Minibinder mutants against UniProt P40896

The target is the protein with UniProt accession P40896, or possibly one domain of it.

Target sequence: MLMPKSVALLRIRYTLEAALARGFTTVRDCGGAEGFLKAEIRQGSLNGPRLITCGHAISQTGGHGDLRSGALPASAFDSCSCHFGQVGVVADGVPECYKAAREEFRRGADFIKIMGGGGVASPTDKISNKQFCDDEIKALVDVANSYHTYVTAHAYTAEAIQNCIKLGVKGIEHGNLLDERTAELMAELGCYLTPTLVTYKVMGSDQFSAFLGPENSRKNTEVLYKGIDAMKIAQKKKVKICFGSDLLGPLYGYQTQEFRIRGKVQTTQEILLSATVTPAEMNGLGDKLGQIKPGFIADLLMMKSNPLDDITILDEPESNILFVMKEGRIY

Starting binder: GSKVRITIYILPGSPEELAEKLKEALKELAKELGAKLEVEIRVENGIIKLEVKIDSPEAEKLAEEILMLLFELIYELMEE

This is the structural model for those sequences.
Amino acid sequence: MLMPKSVALLRIRYTLEAALARGFTTVRDCGGAEGFLKAEIRQGSLNGPRLITCGHAISQTGGHGDLRSGALPASAFDSCSCHFGQVGVVADGVPECYKAAREEFRRGADFIKIMGGGGVASPTDKISNKQFCDDEIKALVDVANSYHTYVTAHAYTAEAIQNCIKLGVKGIEHGNLLDERTAELMAELGCYLTPTLVTYKVMGSDQFSAFLGPENSRKNTEVLYKGIDAMKIAQKKKVKICFGSDLLGPLYGYQTQEFRIRGKVQTTQEILLSATVTPAEMNGLGDKLGQIKPGFIADLLMMKSNPLDDITILDEPESNILFVMKEGRIY
Amino acid sequence: GSKVRITIYILPGSPEELAEKLKEALKELAKELGAKLEVEIRVENGIIKLEVKIDSPEAEKLAEEILMLLFELIYELMEE
């Protein structure tokens, strides 16, 4: 989806301000948010959440982060970036993986995002794909470790997840086809899972299913039905679970529905921890964010009702949030 | 209303120390406002449950003032 850059920038501003108003005082972006947005928010020129960013997601040629049509030459990669910012970059082979990861850190990334398996919305891959060779994944992990941070990977299938985490990947995004053995391994290795159930529910709805092509619609349907079961498995096996929505563009307004969907699988306390303590720990911020405690940064919500009694009030933020504080400032 | 009950849940955090400081601060606030406040604080599973009952002709207005002061108090305690 393409639009003038001036229109895209205005929509990003609205999106960030709306996310803050919905109570998200910190957001981790897994592709497209660049360092200038962090600087503008820090300076106060733009109201929005604290951003934790990867810059661009790193993909192999023809992988999930490679949004080019198969009919386009390899040099056409940048033509797909203007609506959402450039979401991904392509790297093949160990030297290119080193360079790609280092470039993201040079541009201000806090962590590395990779495409470790196939996707739903990408034109040239299958959900069943394992993506990257083992030496490429290890190269990306080695760079992240040298910067004292982590790699997180997009992956759906048990095989792709196991491959990533055995090579030192710390986080798994989505994980809809997770099985019990893989969940046991994630828990054993101390890995984090960030399910994003709402995006598949919304994209599979009558309103939005036409935005997927026939092949991507079939991919989305496969992951939609399995995602709830995978989350139950992860919960049972005590995998560290973070909160995420993976919503893009006009769908961003649905992000709070993730709270409601998770209410069918997790206790209310588990959901709240997944949006606070657990992601702060994942990002090395467990001594600064995610708790109401002396010495912590003052990110606070004041709610009209107790989400422990009814988690769905978080899916109704306009009616239920009285005040949002970020870094001691009320918004 | 002439009577208002505010129930506040504070999570996640280090609840025992924060709960004691909040209890003391709210008792001082009650003296300053001259309002009849009943305060009950409990800690359950890392969660502070704070109940404030206000028995005053202006209970709803006082409730709003107490919420803002509590918000500011929590901010000040976090800066320590």
């Amino acid at each position: 989806m393409l639009m003038p850059k001036s229109v895209a920038l205005l929509r990003i501003r609205y999106t960030l301000e709306a996310a803050l108003a919905r109570g998200f005082t910190t957001v981790r972006d897994c592709g497209g948010a660049e360092g200038f947005l962090k600087a503008e928010i820090r300076q106060g020129s733009l109201n929005g959440p604290r951003l934790i960013t990867c810059g661009h997601a790193i993909s192999q040629t023809g992988g999930h982060g490679d949004l080019r049509s198969g009919a386009l030459p390899a040099s056409a990669f940048d033509s797909c970036s203007c609506h959402f910012g450039q979401v991904g970059v392509v790297a093949d082979g160990v030297p290119e993986c080193y360079k790609a990861a280092r470039e993201e850190f040079r541009r201000g990334a806090d962590f590395i995002k990779i495409m470790g398996g196939g996707g739903v919305a990408s034109p040239t891959d299958k959900i069943s794909n394992k993506q990257f060779c083992d030496d490429e994944i290890k190269a990306l992990v080695d760079v992240a470790n040298s910067y004292h941070t982590y790699v997180t990977a997009h992956a759906y299938t048990a095989e792709a997840i196991q491959n990533c985490i055995k090579l030192g990947v710390k986080g798994i995004e989505h994980g809809n086809l997770l099985d019990e053995r893989t969940a046991e391994l994630m828990a054993e290795l101390g890995c984090y899972l960030t399910p994003t159930l709402v995006t598949y529910k919304v994209m599979g709805s009558d309103q939005f299913s036409a935005f997927l092509g026939p092949e991507n619609s079939r991919k989305n349907t496969e992951v939609l039905y399995k995602g709830i079961d995978a989350m139950k498995i992860a919960q049972k096996k005590k995998v560290k679970i973070c909160f995420g929505s993976d919503l893009l563009g006009p769908l961003y307004g649905y992000q709070t529905q993730e709270f409601r969907i998770r209410g069918k699988v997790q206790t209310t306390q588990e959901i709240l921890l997944s949006a606070t303590v657990t992601p702060a720990e994942m990002n090395g911020l467990g001594d600064k964010l995610g708790q109401i405690k002396p010495g912590f940064i003052a990110d606070l919500l004041m709610m009209k009702s107790n989400p422990l009694d009814d988690i769905t009030i978080l899916d109704e933020p306009e009616s239920n949030i009285l005040f949002v504080m970020k870094e001691g400032r009320i918004y | 209303g002439s009577k208002v009950r505010i129930t506040i849940y504070i999570l996640p955090g280090s609840p025992e120390e924060l709960a004691e400081k909040l209890k003391e601060a709210l008792k001082e606030l009650a003296k300053e406002l001259g309002a009849k406040l009943e305060v009950e604080i409990r800690v359950e599973n890392g969660i502070i449950k704070l109940e404030v009952k206000i028995d005053s002709p202006e209970a709803e207005k006082l409730a709003e003032e107490i919420l803002m002061l509590l918000f500011e108090l929590i901010y000040e305690l976090m800066e320590e």

All structures and outcomes here are computed predictions, not measurements, and real binding may differ.

The combination G13→I, L67→R, F71→W and Y75→V, compared with the starting binder, is predicted to reduce affinity. Originally, binder L67, F71 and Y75 on helix 2 cover a hydrophobic target patch that includes L300, M302, F323 and M325, while G13 grazes target Q291 and I292. The mutant cannot be placed reliably. Added charge and altered aromatic shapes plausibly spoil the fit, but no single mutation can be blamed. The starting binder remains the incumbent.

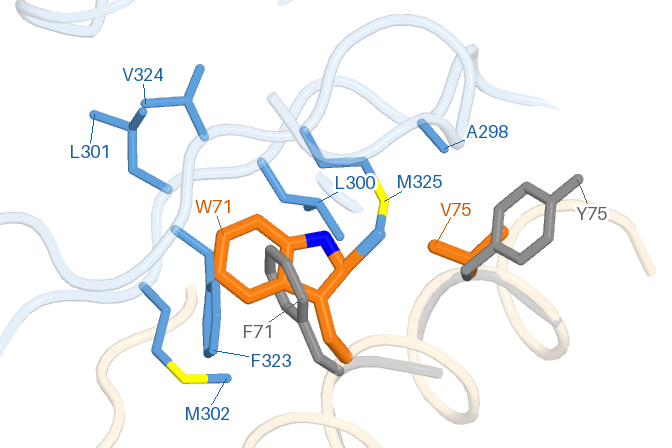
Binder F71→W and Y75→V near target L300, F323 and M325, with old side chains gray, new ones orange and target residues blue. Each close-up shows one of several predicted models, with close polar atoms joined by dashes; only those that persist from model to model count as bonds in the text.

The predicted effect of T7→E, P12→V, S14→T, P15→S and E16→P on binding is positive. Where P12 only brushed target I292, V12 makes a backbone hydrogen bond with it, and S15 now lightly meets target I292 and P294. Position 14 stays marginal, and 7 and 16 have no stable contact. A better-seated loop may explain the gain. This mutant becomes the incumbent.

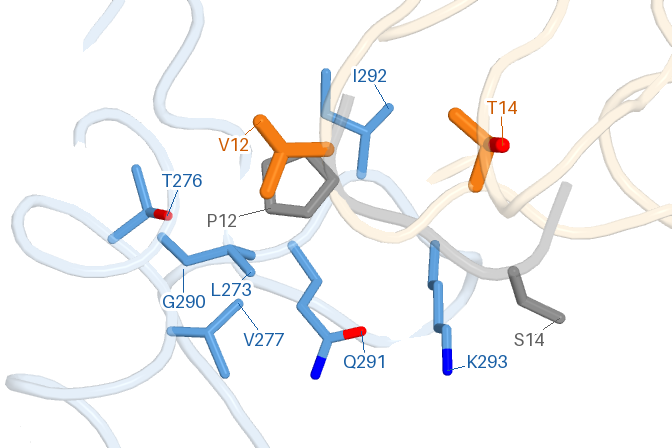
Binder P12→V and S14→T near target Q291, I292 and K293.

Mutant T14→V is modelled as a weaker binder and is dropped. Threonine skims target I292 and K293, whereas valine, with a methyl in place of the hydroxyl, skims only I292. Binder I47 gains contact with target L308, so the contacts do not clearly explain the loss.

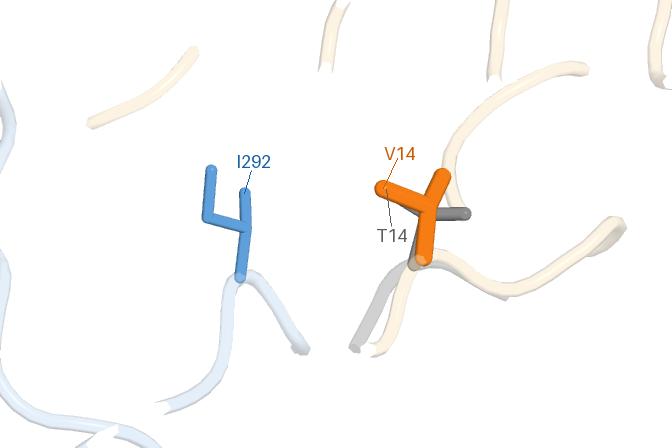
Binder T14→V beside target I292.

G13→F, compared with the incumbent, is predicted to preserve affinity. The ring lies against target L273 and V277, replacing glycine's faint contacts with Q291, I292 and K293. Binder T14 gains a hydrogen bond to the backbone of target I292, but binder L18 loses contact with that residue. These changes may cancel, and G13 stays.

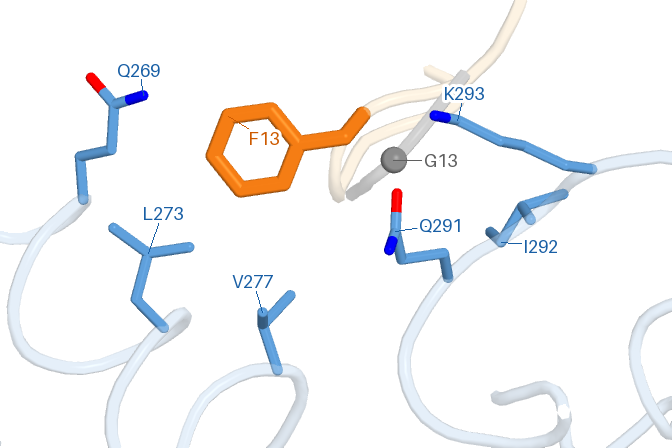
Binder G13→F near target L273, V277 and I292.

The expected effect of L11→F, V12→P, K21→R and K53→R is positive. L11 lay against target P307 and L308, while the larger F11 reaches Q269, L272, L273 and L308. P12 keeps the backbone bond to target I292 and adds contact with L273 and V277. Neither arginine steadily meets the target, so fuller hydrophobic packing at 11 and 12 is the likelier cause. All four mutations carry forward.

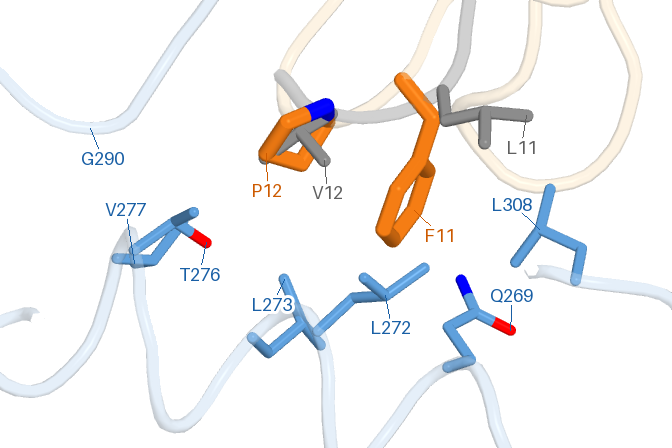
Binder V12→P and L11→F near target L272, L273, V277 and L308.

The mutant with L33→F and R42→T is modelled as equivalent to the incumbent. Neither position engages the target before or after. Elsewhere, binder E17 meets target P294 and binder E79 hydrogen bonds to the backbone of target A298, with no evident benefit. Neither mutation is kept.

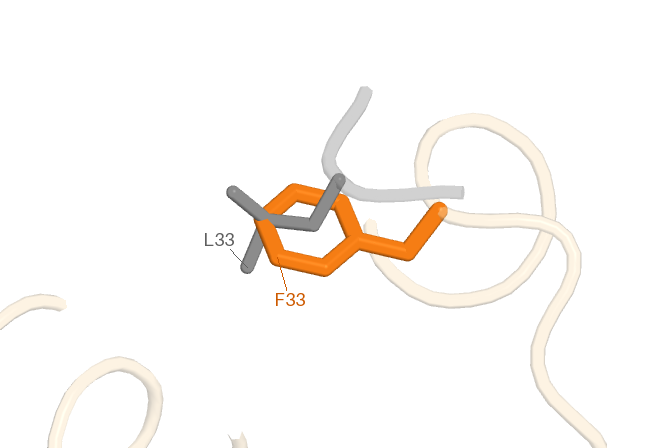
Binder L33→F, with no target residue near enough to show.

F11→L with R21→K is predicted to reduce affinity relative to the incumbent. Leucine retains target L308 but gives up Q269, L272 and L273, and neighbouring binder P12 loses target L273 and V277. Position 21 remains out of contact. Here the smaller side chain seems to leave hydrophobic surface uncovered with too little in return, and the incumbent stands.

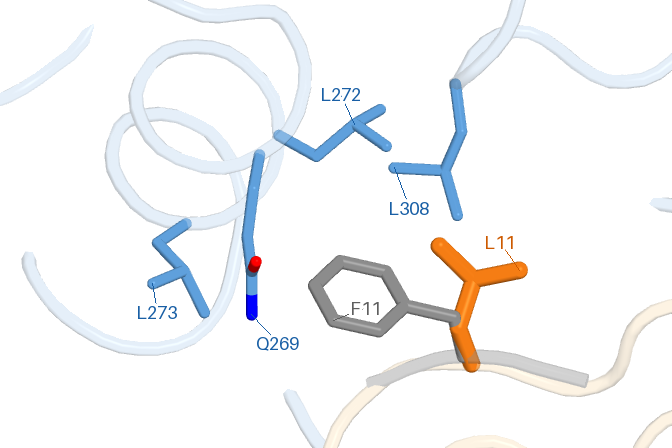
Binder F11→L near target Q269, L272, L273 and L308.

The computed effect of T14→V with K49→R is slightly negative. Valine sits more firmly against target I292 than threonine did, and position 49 makes no stable contact either way. However, binder F11, P12 and L18 lose target L308, L273 and I292 respectively, which may outweigh the local gain. The pair is discarded.

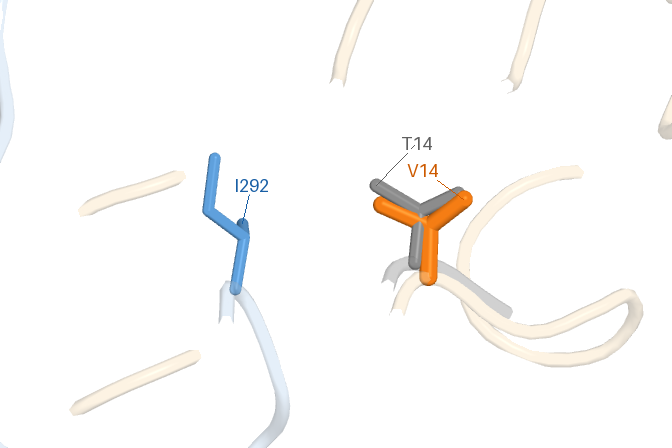
Binder T14→V next to target I292.

The mutant combining F11→L, T14→V and R21→K is modelled as a greatly improved binder and becomes the incumbent. The binder shifts so that its strand 1 pairs with a target strand, forming backbone hydrogen bonds from L11 to target L301 and from Y9 to target M303. L11 nestles among target L272, L301, M303 and P307, leaving the Q269, L273 and L308 contacts of F11. V14 rests against target I292, K21 grazes target P294, and P12 gives up its backbone bond to I292.

Only T14→V separates this mutant from the unfavourable F11→L and R21→K pair, so valine helps in this setting despite its earlier results. A reasonable inference is that leucine leaves room for strand pairing while valine steadies the adjoining loop.

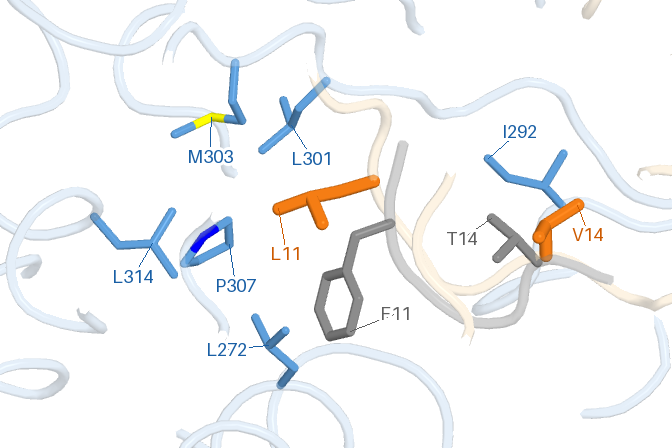
Binder F11→L and T14→V near target L272, I292, L301, M303 and P307, with the old binder overlaid on the new pose.

V14→I, N45→F and L67→Y together are predicted to reduce affinity sharply. I14 keeps the contact with target I292, F45 firms up light contacts with target Q269 and L308, and Y67 extends from target M302 to L322 and F323. Meanwhile, binder I10 loses target I292 and M302, and binder E64 loses target F323. The added bulk may disturb the close fit, though no one mutation is isolated. None is retained.

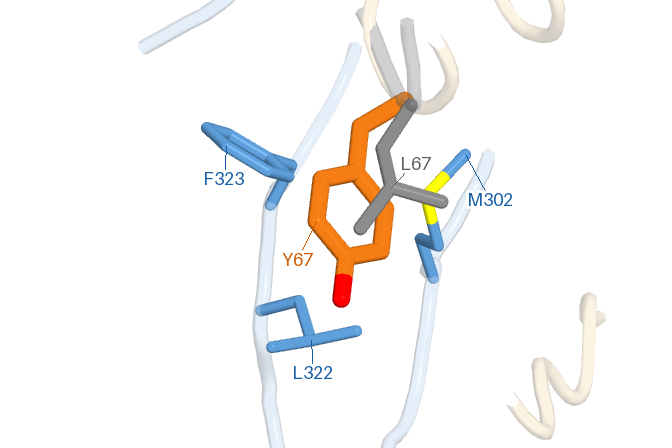
Binder L67→Y near target M302, L322 and F323.

The predicted effect of E7→T, L11→F and R53→K is strongly negative. F11 returns to target Q269, L272, L273 and L308, and the backbone bonds to target L301 and M303 vanish. Position 7 loses its light touch on target M303 and K304, while 53 stays out of contact. The ring probably favours the earlier arrangement over strand pairing, although the other mutations may contribute. The incumbent is unchanged.

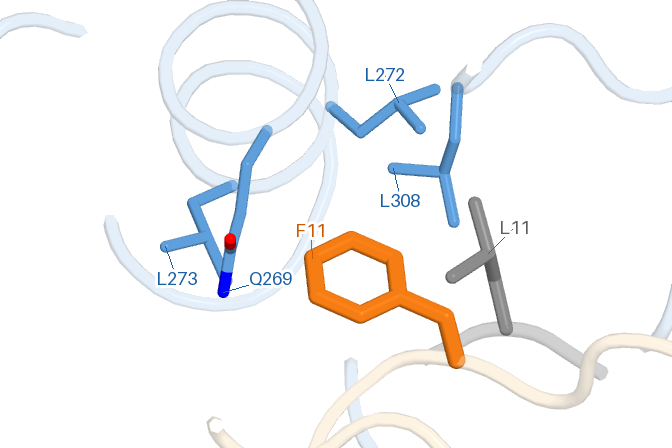
Binder L11→F near target Q269, L272, L273 and L308, with the old binder overlaid on the new pose.

Mutant E64→L is expected to bind about as well as the incumbent. Both side chains lean on target F323, suggesting that glutamate's aliphatic stem already supplies what this contact needs. Binder E44 also comes near the like-charged target D309. E64 stays.

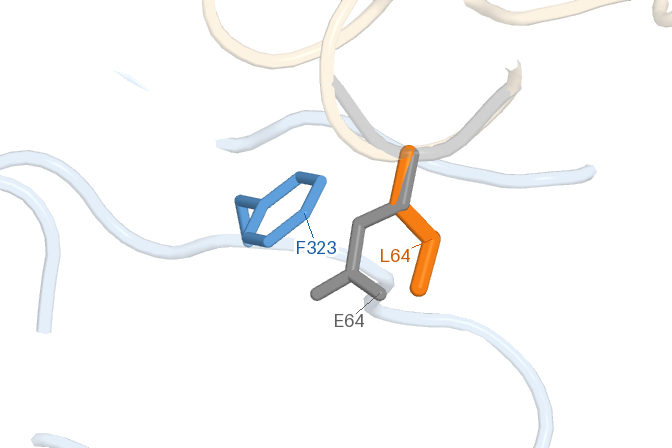
Binder E64→L beside target F323.

E7→T, P12→T and R53→K, compared with the incumbent, are predicted to reduce affinity greatly. In the incumbent, P12 fits among target T276, G290, Q291, I292 and L300, E7 makes only glancing contact, and R53 has no stable partner. The mutant has no dependable placement, so losing proline's compact, rigid ring is only a plausible cause. The mutations are dropped.

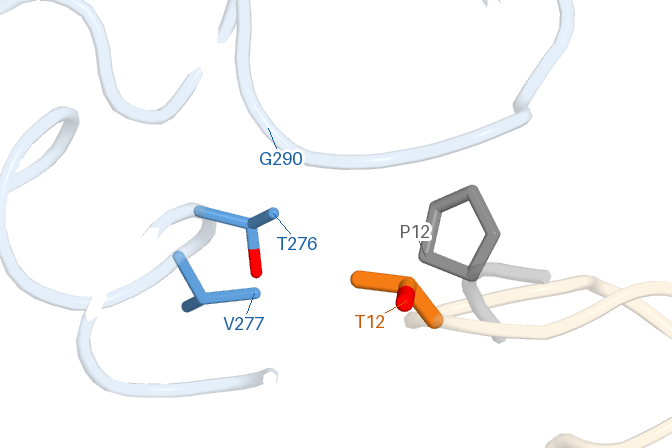
Binder P12→T near target T276, V277 and G290, with the old binder overlaid on the new pose.

The computed effect of P12→D with R53→K is strongly negative, and the incumbent is kept. Again the binding mode is uncertain. Aspartate would bring a charge into proline's snug, uncharged site, where shedding water is probably costly. R53→K accompanies both of these proline replacements, so an indirect contribution from it cannot be excluded.

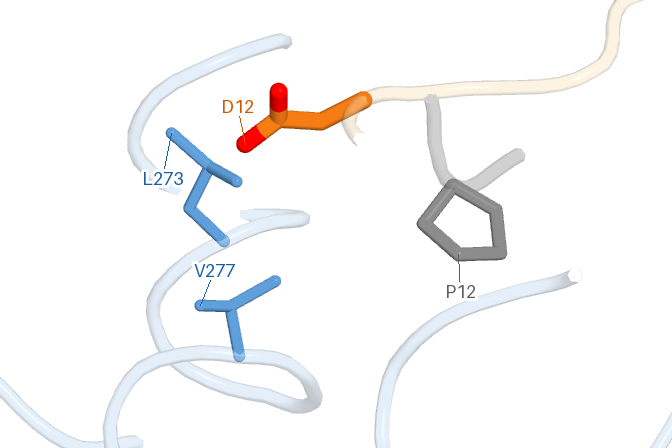
Binder P12→D near target L273 and V277, with the old binder overlaid on the new pose.

The best design overall is the incumbent produced by F11→L, T14→V and R21→K. Its net changes from the start are T7→E, S14→V, P15→S, E16→P and K53→R. It is predicted to bind far better than the starting binder, with a confidently modelled interface.

Final binder: GSKVRIEIYILPGVSPELAEKLKEALKELAKELGAKLEVEIRVENGIIKLEVRIDSPEAEKLAEEILMLLFELIYELMEE

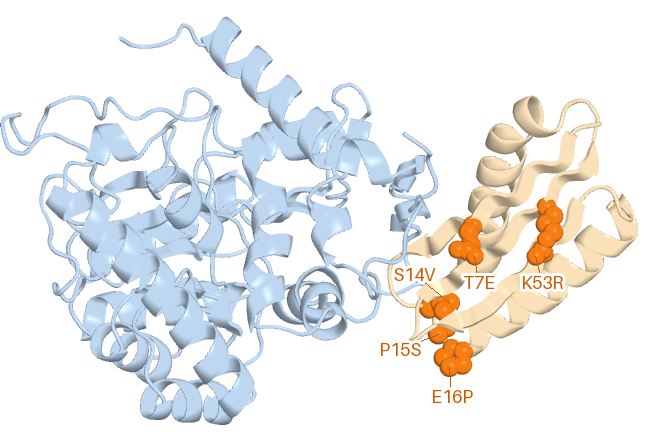
The whole final complex, with the target pale blue, the binder pale orange and side chains that differ from the start as orange spheres.

For this target, the predictions favour strand pairing beside a broad hydrophobic contact. Binder Y9 and L11 supply backbone bonds to target M303 and L301. Leucine at 11, proline at 12 and valine at 14 work best as a set, with the backbones of binder G13 and S15 holding target I292. On helix 2, binder L67, M68, F71, I74, Y75 and M78 provide aliphatic and aromatic cover for the surface around target L300, M302, F323 and M325, while position 64 accepts glutamate or leucine.

With the caution that most of these changes were made in groups, the predictions favour avoiding phenylalanine at 11 once the strands pair, threonine or aspartate at 12, extra bulk across 14, 45 and 67, and charge or reshaped aromatics in the hydrophobic face of helix 2.